Biochemist: The target is an LHH domain-containing protein from Ursidibacter maritimus, possibly just one domain of it, and the binder is an 83-residue minibinder.

Target sequence: MDSEKLLESLENRDLTPITDETKERLRENGWPEEIIENLTSEEEVEIYEKAGLKPMEINGKWCLVRTDIDYDQKDELGRTNLERMEQGLAPLDKNGKPIELHHVGQSSDAPLAQLTQKEHRGDGNDAILHDKAIESEIARPNFNQERKEHWKAMAEAVKEQQANNDV

Starting binder: QSLLAQKRERRDAIERQMAIVKNRGFELRAILAAIGDPDSPAGRVVQAQIQAHMDIRDELDMQHQEAVERVEDQEGLDAARQQ

Predicted complex (target, then binder):
């Protein structure tokens, strides 16, 4: 752990270190320590909460998942979002853009957060969510495979939940 | 040529390929509809062609999302260097 580097990063980016009050609020709302320990700033938490993300454990890994995906929405080729996810493709948001995956904490083993392009990169959020001084340390070669595996696993979780609701 | 321009060019080239595949998919589905009976010998040939193009569609969608992410990463890095 390098808390001195973290505080320096937050100061350089004009970000507010996450408070104990915020961490406790998230615990009370069901957020697991595996996610909370990776959160660094109040501004980051606001992005996730404004996006409506909820914790879900997928294949033994905690993730922040969307609650607003329309699984029946079709792309230009007629595939539903669920069918896209079964093939390892990202589902589309309401504007027809693929949902992006963000590593909470910028490490390859960190939890994933499901964000729209605007939530991930727009409105100044890119600088809030990414420390550009260390972004080159994120492993790149396997991210396509990680994304594919995430969406396939999410598709299976959604189908299981849909089947349980039909019983 | 800058890294950003190179990454944008790759993204744009993939988008042009995606348009070609979309048009071909439309053509094949129109041909199948005109045949009427998808289980006829002619219908089965067209259905096989449609299946062969599905892997191409999936690969292009994956490549496109990666290319978009490379552009987004580079835009963020360039913006940080301007600070």
């Amino acid at each position: 752990m390098d808390s001195e580097k973290l505080l320096e990063s937050l100061e350089n980016r004009d970000l507010t270190p996450i408070t104990d009050e915020t961490k406790e609020r998230l615990r009370e709302n069901g957020w697991p320590e595996e996610i909370i320990e990776n959160l660094t700033s109040e501004e980051e938490v606001e992005i996730y909460e404004k996006a409506g993300l909820k914790p879900m454990e997928i294949n033994g890994k905690w993730c922040l998942v969307r609650t607003d995906i329309d699984y029946d929405q079709k792309d230009e080729l007629g595939r539903t979002n669920l069918e896209r996810m079964e093939q390892g493709l990202a589902p589309l948001d309401k504007n027809g853009k693929p949902i992006e995956l963000h590593h909470v904490g910028q490490s390859s083993d960190a939890p994933l957060a499901q964000l729209t392009q605007k939530e991930h990169r727009g409105d100044g959020n890119d600088a809030i969510l990414h420390d550009k001084a260390i972004e080159s340390e994120i492993a790149r070669p396997n991210f396509n495979q990680e994304r594919k595996e995430h969406w396939k696993a999410m598709a299976e979780a959604v189908k299981e939940q849909q089947a349980n609701n039909d019983v | 040529q800058s890294l950003l321009a190179q990454k944008r060019e790759r993204r744009d080239a993939i988008e042009r390929q995606m348009a070609i595949v979309k048009n071909r998919g439309f053509e094949l589905r129109a041909i199948l509809a005109a045949i009427g009976d998808p289980d006829s010998p002619a219908g089965r040939v067209v259905q096989a062609q449609i299946q062969a193009h599905m892997d191409i569609r999936d690969e292009l969608d994956m490549q496109h999302q990666e290319a978009v992410e490379r552009v987004e990463d580079q835009e963020g890095l360039d913006a940080a260097r301007q600070q």

What is the site like?

Structural biologist: It spans helices and loops, with many charged side chains, including the target's Arg79, Arg121, Arg140 and Arg147, alongside its Leu77 and Leu89. All structures, and all effects of changes on binding, are computed rather than measured.

Biochemist: Each mutant is made from, and compared with, the best binder so far, the reference. What about glycine 25 to isoleucine?

Structural biologist: Gly25, in the binder's first helix, has no stable target contact. Predicted affinity falls sharply with the change. The mutant cannot be placed reliably on the target, and the contacts don't explain why.

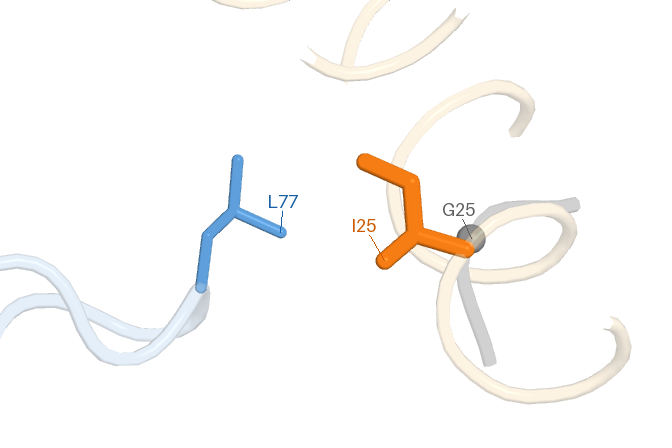
Glycine 25 to isoleucine, overlaid on the reference pose near target Leu77, with the old residue gray, the new orange and the target's blue. Here and below, any dashes link polar atoms that lie close in one sampled model; a bond that most other predictions lack is treated as absent in the text.

Biochemist: And aspartate 73 to leucine, in the second helix?

Structural biologist: Asp73 forms a salt bridge with target Arg121 and lies near target Glu135. The mutant is far less likely to bind, by the model. No convincing complex emerges, probably because leucine cannot pair with the arginine.

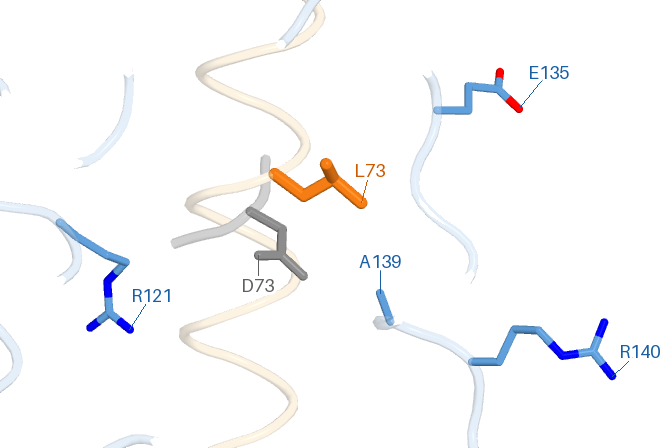
Aspartate 73 to leucine, with target Arg121, Glu135 and Arg140.

Biochemist: Next door, glutamate 72 to arginine?

Structural biologist: Glu72 bridges to the target's Arg121, hydrogen-bonds to its Gln117 and sits near its Glu100. The change is predicted to diminish binding. The binder's placement becomes uncertain, perhaps because Arg121 repels the new positive charge.

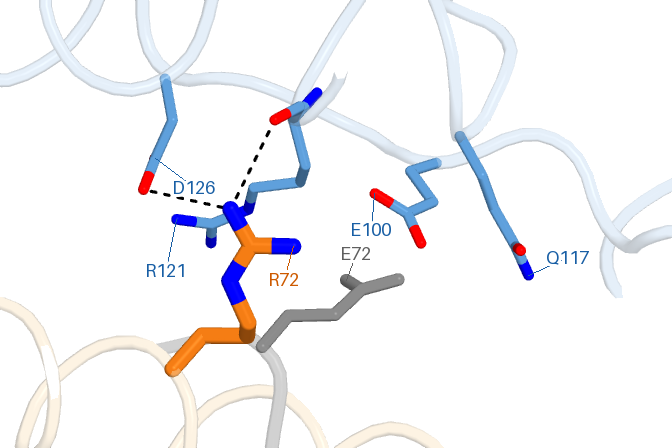
Glutamate 72 to arginine, with target Glu100, Gln117 and Arg121.

Biochemist: What does glutamate 66 to aspartate do?

Structural biologist: Glu66, on the second helix, rests against target Asn144. Predicted affinity rises greatly, and this mutant becomes the reference. Asp66 keeps that contact, while binder Glu69 now meets target Glu100 despite their like charges. The shorter side chain may let the helix settle better, though the contacts hardly explain so large a gain.

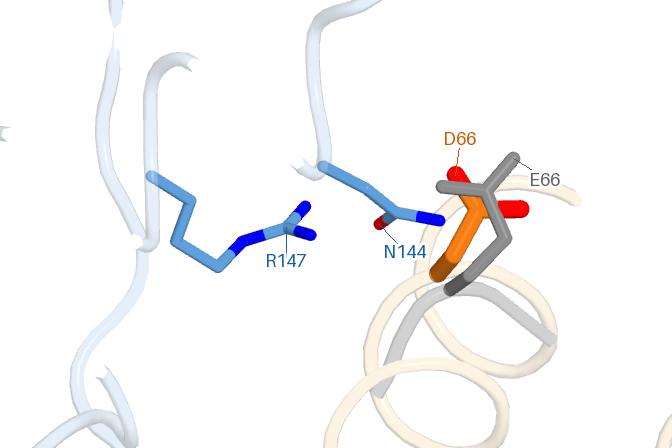
Glutamate 66 to aspartate, with target Asn144 and Arg147.

Biochemist: Then aspartate 66 to histidine, at that same Asn144 contact?

Structural biologist: Predicted affinity falls steeply, and there is no dependable pose. Since aspartate also beats glutamate, I infer that this spot near target Arg147 suits a short acid.

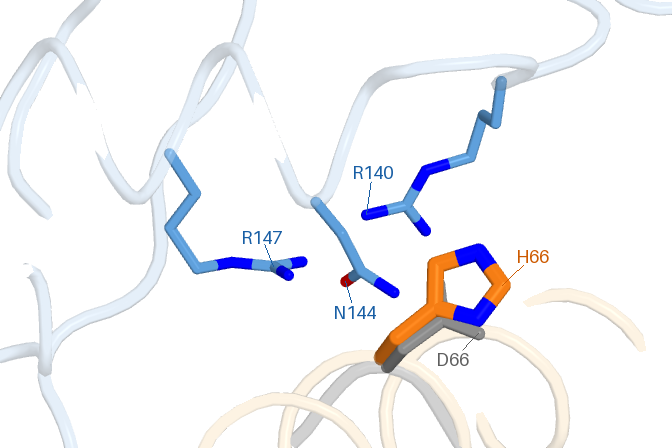
Aspartate 66 to histidine, overlaid on the reference pose, with target Arg140, Asn144 and Arg147.

Biochemist: How about aspartate 58 to threonine?

Structural biologist: Asp58, earlier in the second helix, forms a salt bridge with target Arg79. The change is predicted to boost binding and joins Asp66 in the reference. Thr58 hydrogen-bonds to Arg79 and lies against target Leu89, so it may suit this partly hydrophobic spot better than an acid. Nearby, binder Met62 gains contact with target Gly88, while binder Asp61 and Gln65 lose target Arg84 and Pro98, respectively.

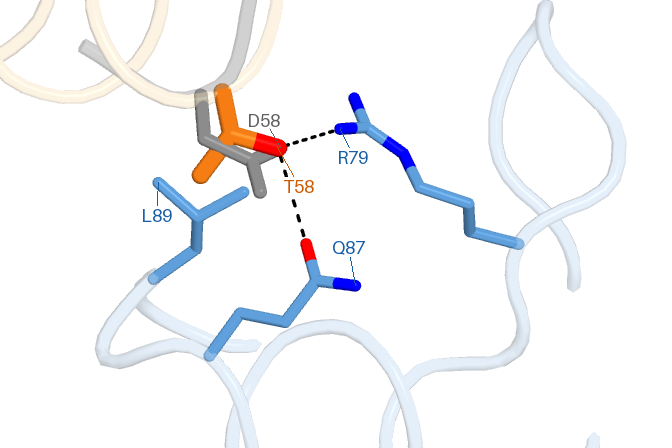
Aspartate 58 to threonine, with target Arg79, Gln87 and Leu89.

Biochemist: Back on the first helix, lysine 22 to glutamate?

Structural biologist: Lys22 leans on the target's Glu76 and Leu77, making a salt bridge with the former. By the model, this mutant is less likely to bind. Glu22 loses those interactions and sits near Glu76, presumably turning attraction into repulsion.

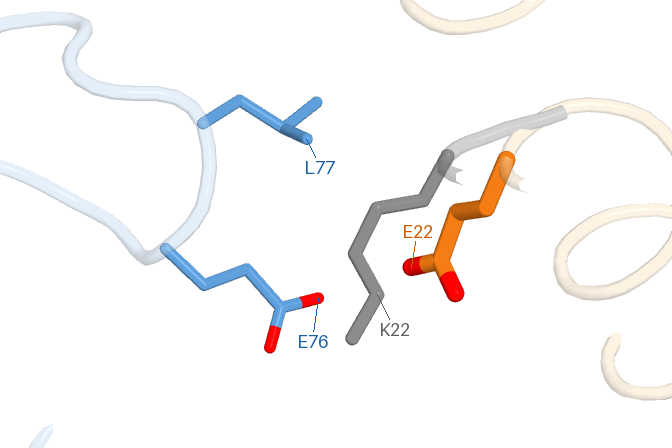
Lysine 22 to glutamate, with target Glu76 and Leu77.

Biochemist: And glutamate 72 to alanine?

Structural biologist: Glu72 still engages target Gln117 and Arg121. Predicted affinity holds steady, so the reference stays. Ala72 simply touches Arg121. Losing the polar bonds may be offset by removing a negative charge near target Glu100.

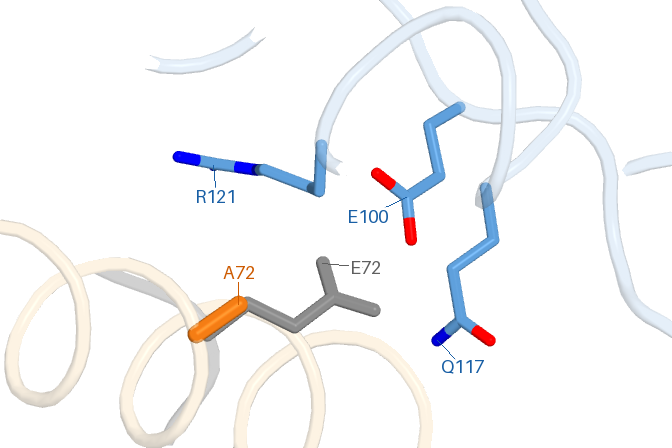
Glutamate 72 to alanine, with target Glu100, Gln117 and Arg121.

Biochemist: What about aspartate 61 to glutamate together with glutamine 65 to methionine?

Structural biologist: Midway along the second helix, Asp61 pairs with the target's Arg79 and touches its Leu89. Gln65 hydrogen-bonds to the target's Ile99 backbone and touches its Arg147. The pair is predicted to preserve binding and is not kept. Glu61 adds a bridge to target Arg84 but approaches target Asp75, while Met65 trades the hydrogen bond for packing against target Pro98 and Glu100. Gains and losses may cancel.

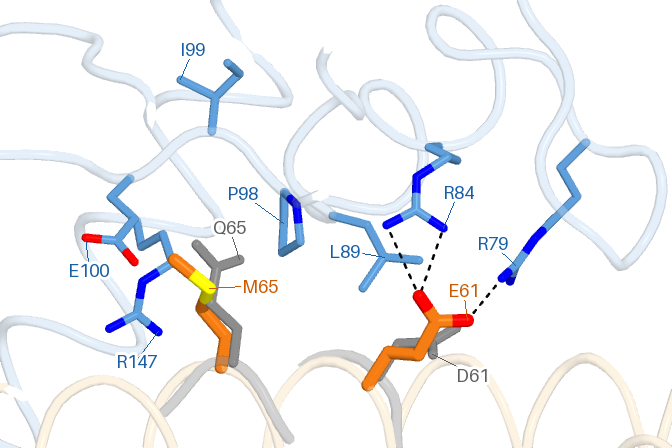
Aspartate 61 to glutamate and glutamine 65 to methionine, with target Arg79, Arg84, Pro98, Ile99 and Arg147.

Biochemist: And glutamate 69 to lysine with aspartate 73 to alanine?

Structural biologist: In the reference, Glu69 bridges to target Arg147, and Asp73 to target Arg121 and Arg140. Predicted affinity falls a long way, leaving no trustworthy arrangement. Removing acids and adding a positive charge opposite arginines is the likely cause, though I can't separate the changes' shares.

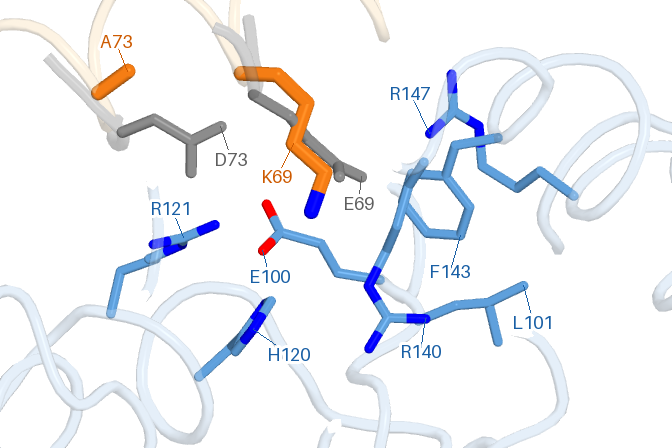
Glutamate 69 to lysine and aspartate 73 to alanine, with target Arg121, Arg140 and Arg147.

Biochemist: How does aspartate 61 to valine fare?

Structural biologist: Asp61 contacts target Arg79 and Leu89. Valine is predicted to diminish binding severely, and its contacts can't be assigned. Glutamate is tolerated in the earlier pair, which suggests that the negative charge facing Arg79 matters.

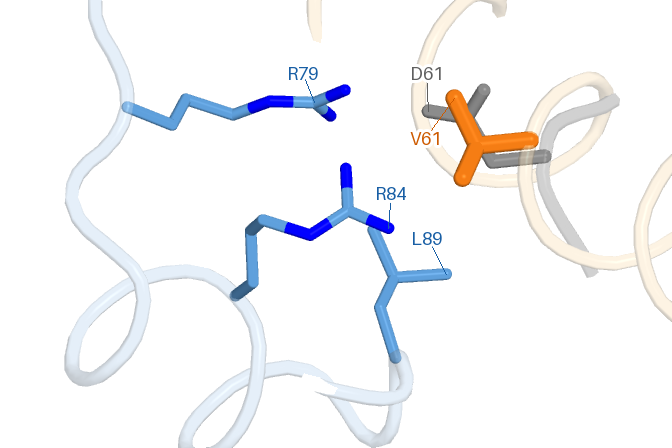
Aspartate 61 to valine, overlaid on the reference pose, with target Arg79, Arg84 and Leu89.

Biochemist: Threonine 58 to isoleucine, with methionine 62 to isoleucine?

Structural biologist: Thr58 meets target Arg79 and Leu89, and Met62 nestles against target Gly88, Leu89 and Lys148. The mutant is about as likely to bind, by the model, and the reference stands. Ile58 touches target Gln87, while Ile62 reaches target Leu89, Asn144 and Lys148. Nonpolar packing apparently suffices without threonine's hydrogen bond.

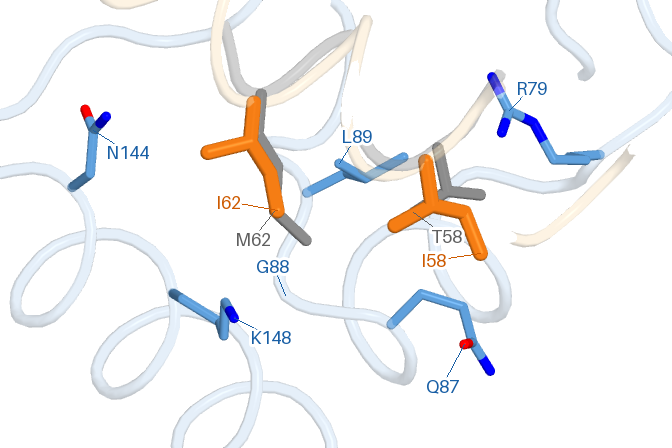
Threonine 58 to isoleucine and methionine 62 to isoleucine, with target Gln87, Leu89, Asn144 and Lys148.

Biochemist: What of methionine 62 to aspartate, on that patch around target Leu89?

Structural biologist: Predicted affinity falls sharply, with no well-defined complex. A short, charged side chain probably cannot supply the hydrophobic cover that methionine or isoleucine offers, even with target Lys148 nearby.

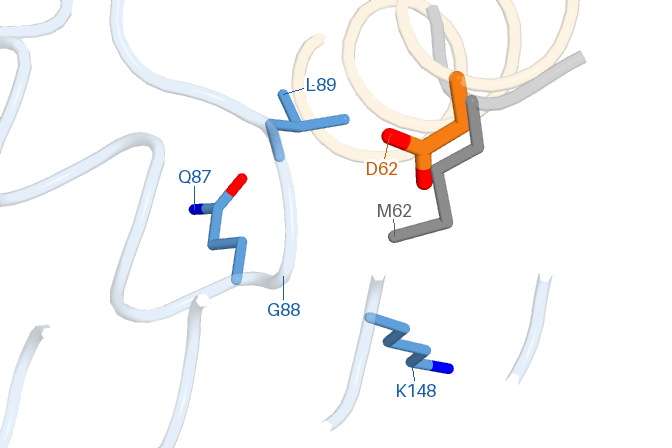
Methionine 62 to aspartate, overlaid on the reference pose, with target Gly88, Leu89 and Lys148.

Biochemist: And threonine 58 to glutamate, where the threonine contacts target Arg79 and Leu89?

Structural biologist: By the model, that mutant is much less likely to bind, and its position on the target is unresolved. Both acids do worse than threonine, so a compact, uncharged residue seems to fit better beside Leu89, despite the neighboring arginine.

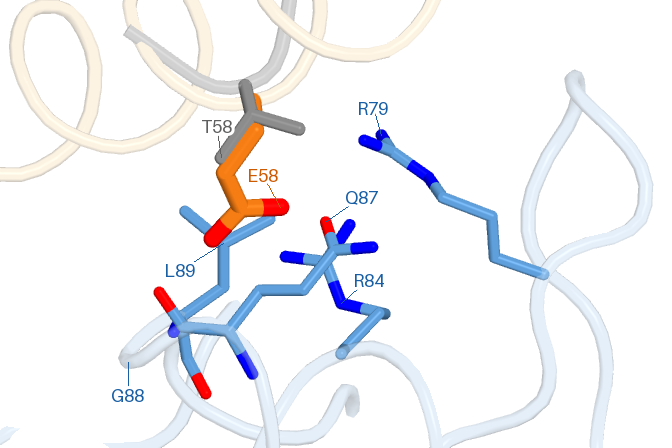
Threonine 58 to glutamate, overlaid on the reference pose, with target Arg79, Arg84 and Leu89.

Biochemist: What happens with glycine 25 to isoleucine plus glutamate 72 to alanine?

Structural biologist: Gly25 has no lasting partner, while Glu72 contacts target Gln117 and Arg121. Predicted affinity rises, and both changes enter the reference. Ile25 packs against target Leu77, binder Arg29 hydrogen-bonds to that leucine's backbone, and Ala72 touches Arg121.

Alanine alone is neutral on the same reference, which points to the added hydrophobic contact from Ile25. Yet isoleucine alone does badly in the starting binder, so its benefit seems to depend on the residues at 58, 66 or 72. The contacts don't reveal how.

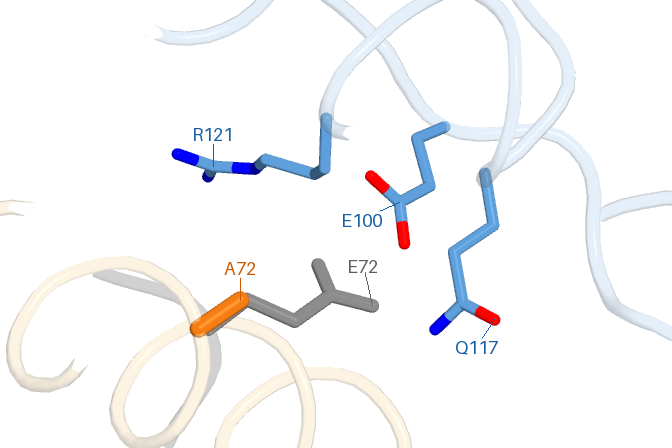
Glutamate 72 to alanine, with target Glu100, Gln117 and Arg121.

Biochemist: Histidine 53 to tyrosine, with threonine 58 to isoleucine?

Structural biologist: His53, on the second helix, makes no consistent target contact, and Thr58 meets target Arg79 and Leu89. Predicted affinity is essentially unchanged, so neither change is kept. Tyr53 also finds no partner, while Ile58 rests on target Gln87 and Leu89, perhaps making up for the lost hydrogen bond.

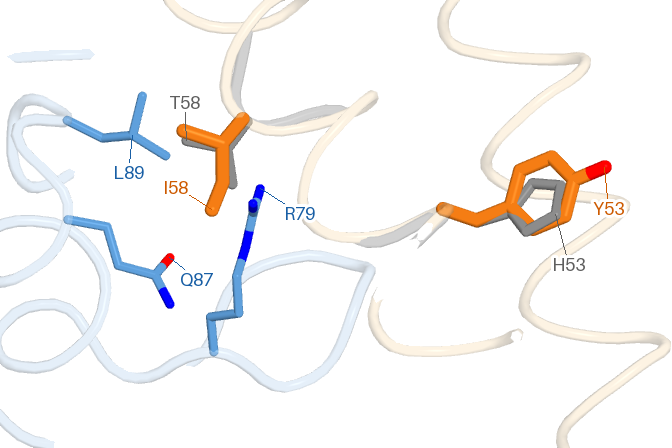
Histidine 53 to tyrosine and threonine 58 to isoleucine, with target Arg79, Gln87 and Leu89.

Biochemist: And phenylalanine 26 to asparagine?

Structural biologist: Phe26, on the first helix, lies against target Leu77. The change is predicted to leave binding about the same and is not carried forward. Asn26 loses the contact, which may be dispensable because other binder residues still surround Leu77.

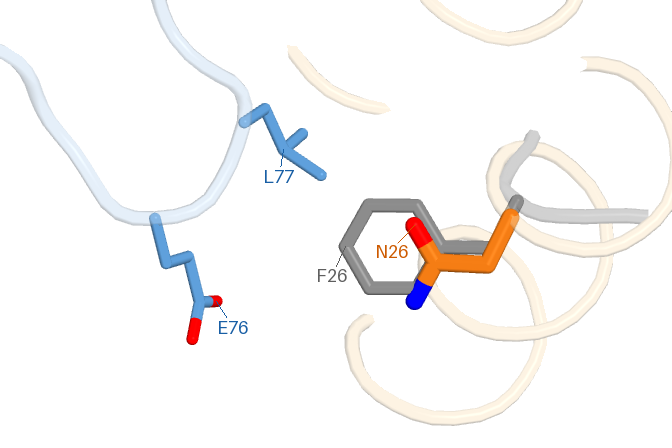
Phenylalanine 26 to asparagine, with target Glu76 and Leu77.

Biochemist: Which design comes out best overall?

Structural biologist: The one combining glycine 25 to isoleucine, aspartate 58 to threonine, glutamate 66 to aspartate and glutamate 72 to alanine. By the model, it is far more likely to bind than the start, and its interface is predicted with confidence.

Its sequence is: QSLLAQKRERRDAIERQMAIVKNRIFELRAILAAIGDPDSPAGRVVQAQIQAHMDIRTELDMQHQDAVERVADQEGLDAARQQ

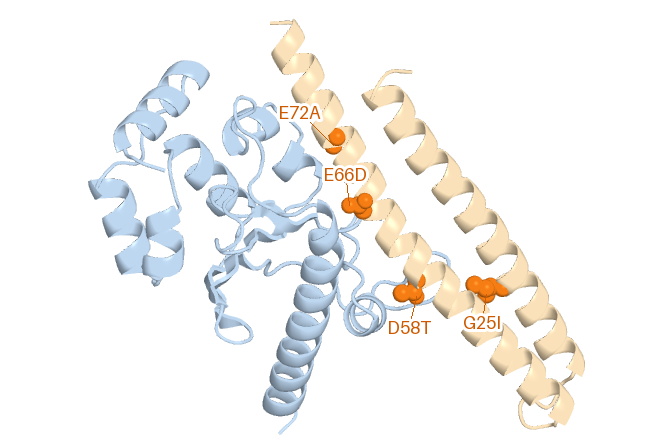
The whole final complex, with the target pale blue, the binder pale orange and side chains that differ from the start as orange spheres.

Biochemist: So what does this target want from a binder?

Structural biologist: The predictions favor a second helix presenting acids at 61, 69 and 73 to the target's Arg79, Arg147 and Arg121, with a short aspartate at 66 against its Asn144. Around target Leu89, they favor threonine or isoleucine at binder position 58 and a hydrophobic residue at 62. On the first helix, they favor Lys22 opposite target Glu76 and, in the company of the other retained changes, Ile25 against target Leu77. Binder positions 26 and 53 appear tolerant, and alanine suffices at 72.

They disfavor acids at binder positions 22, 58 and 62, histidine at 66, arginine at 72, and stripping the acids from 61, 69 and 73, although the evidence for 69 comes only from a paired change.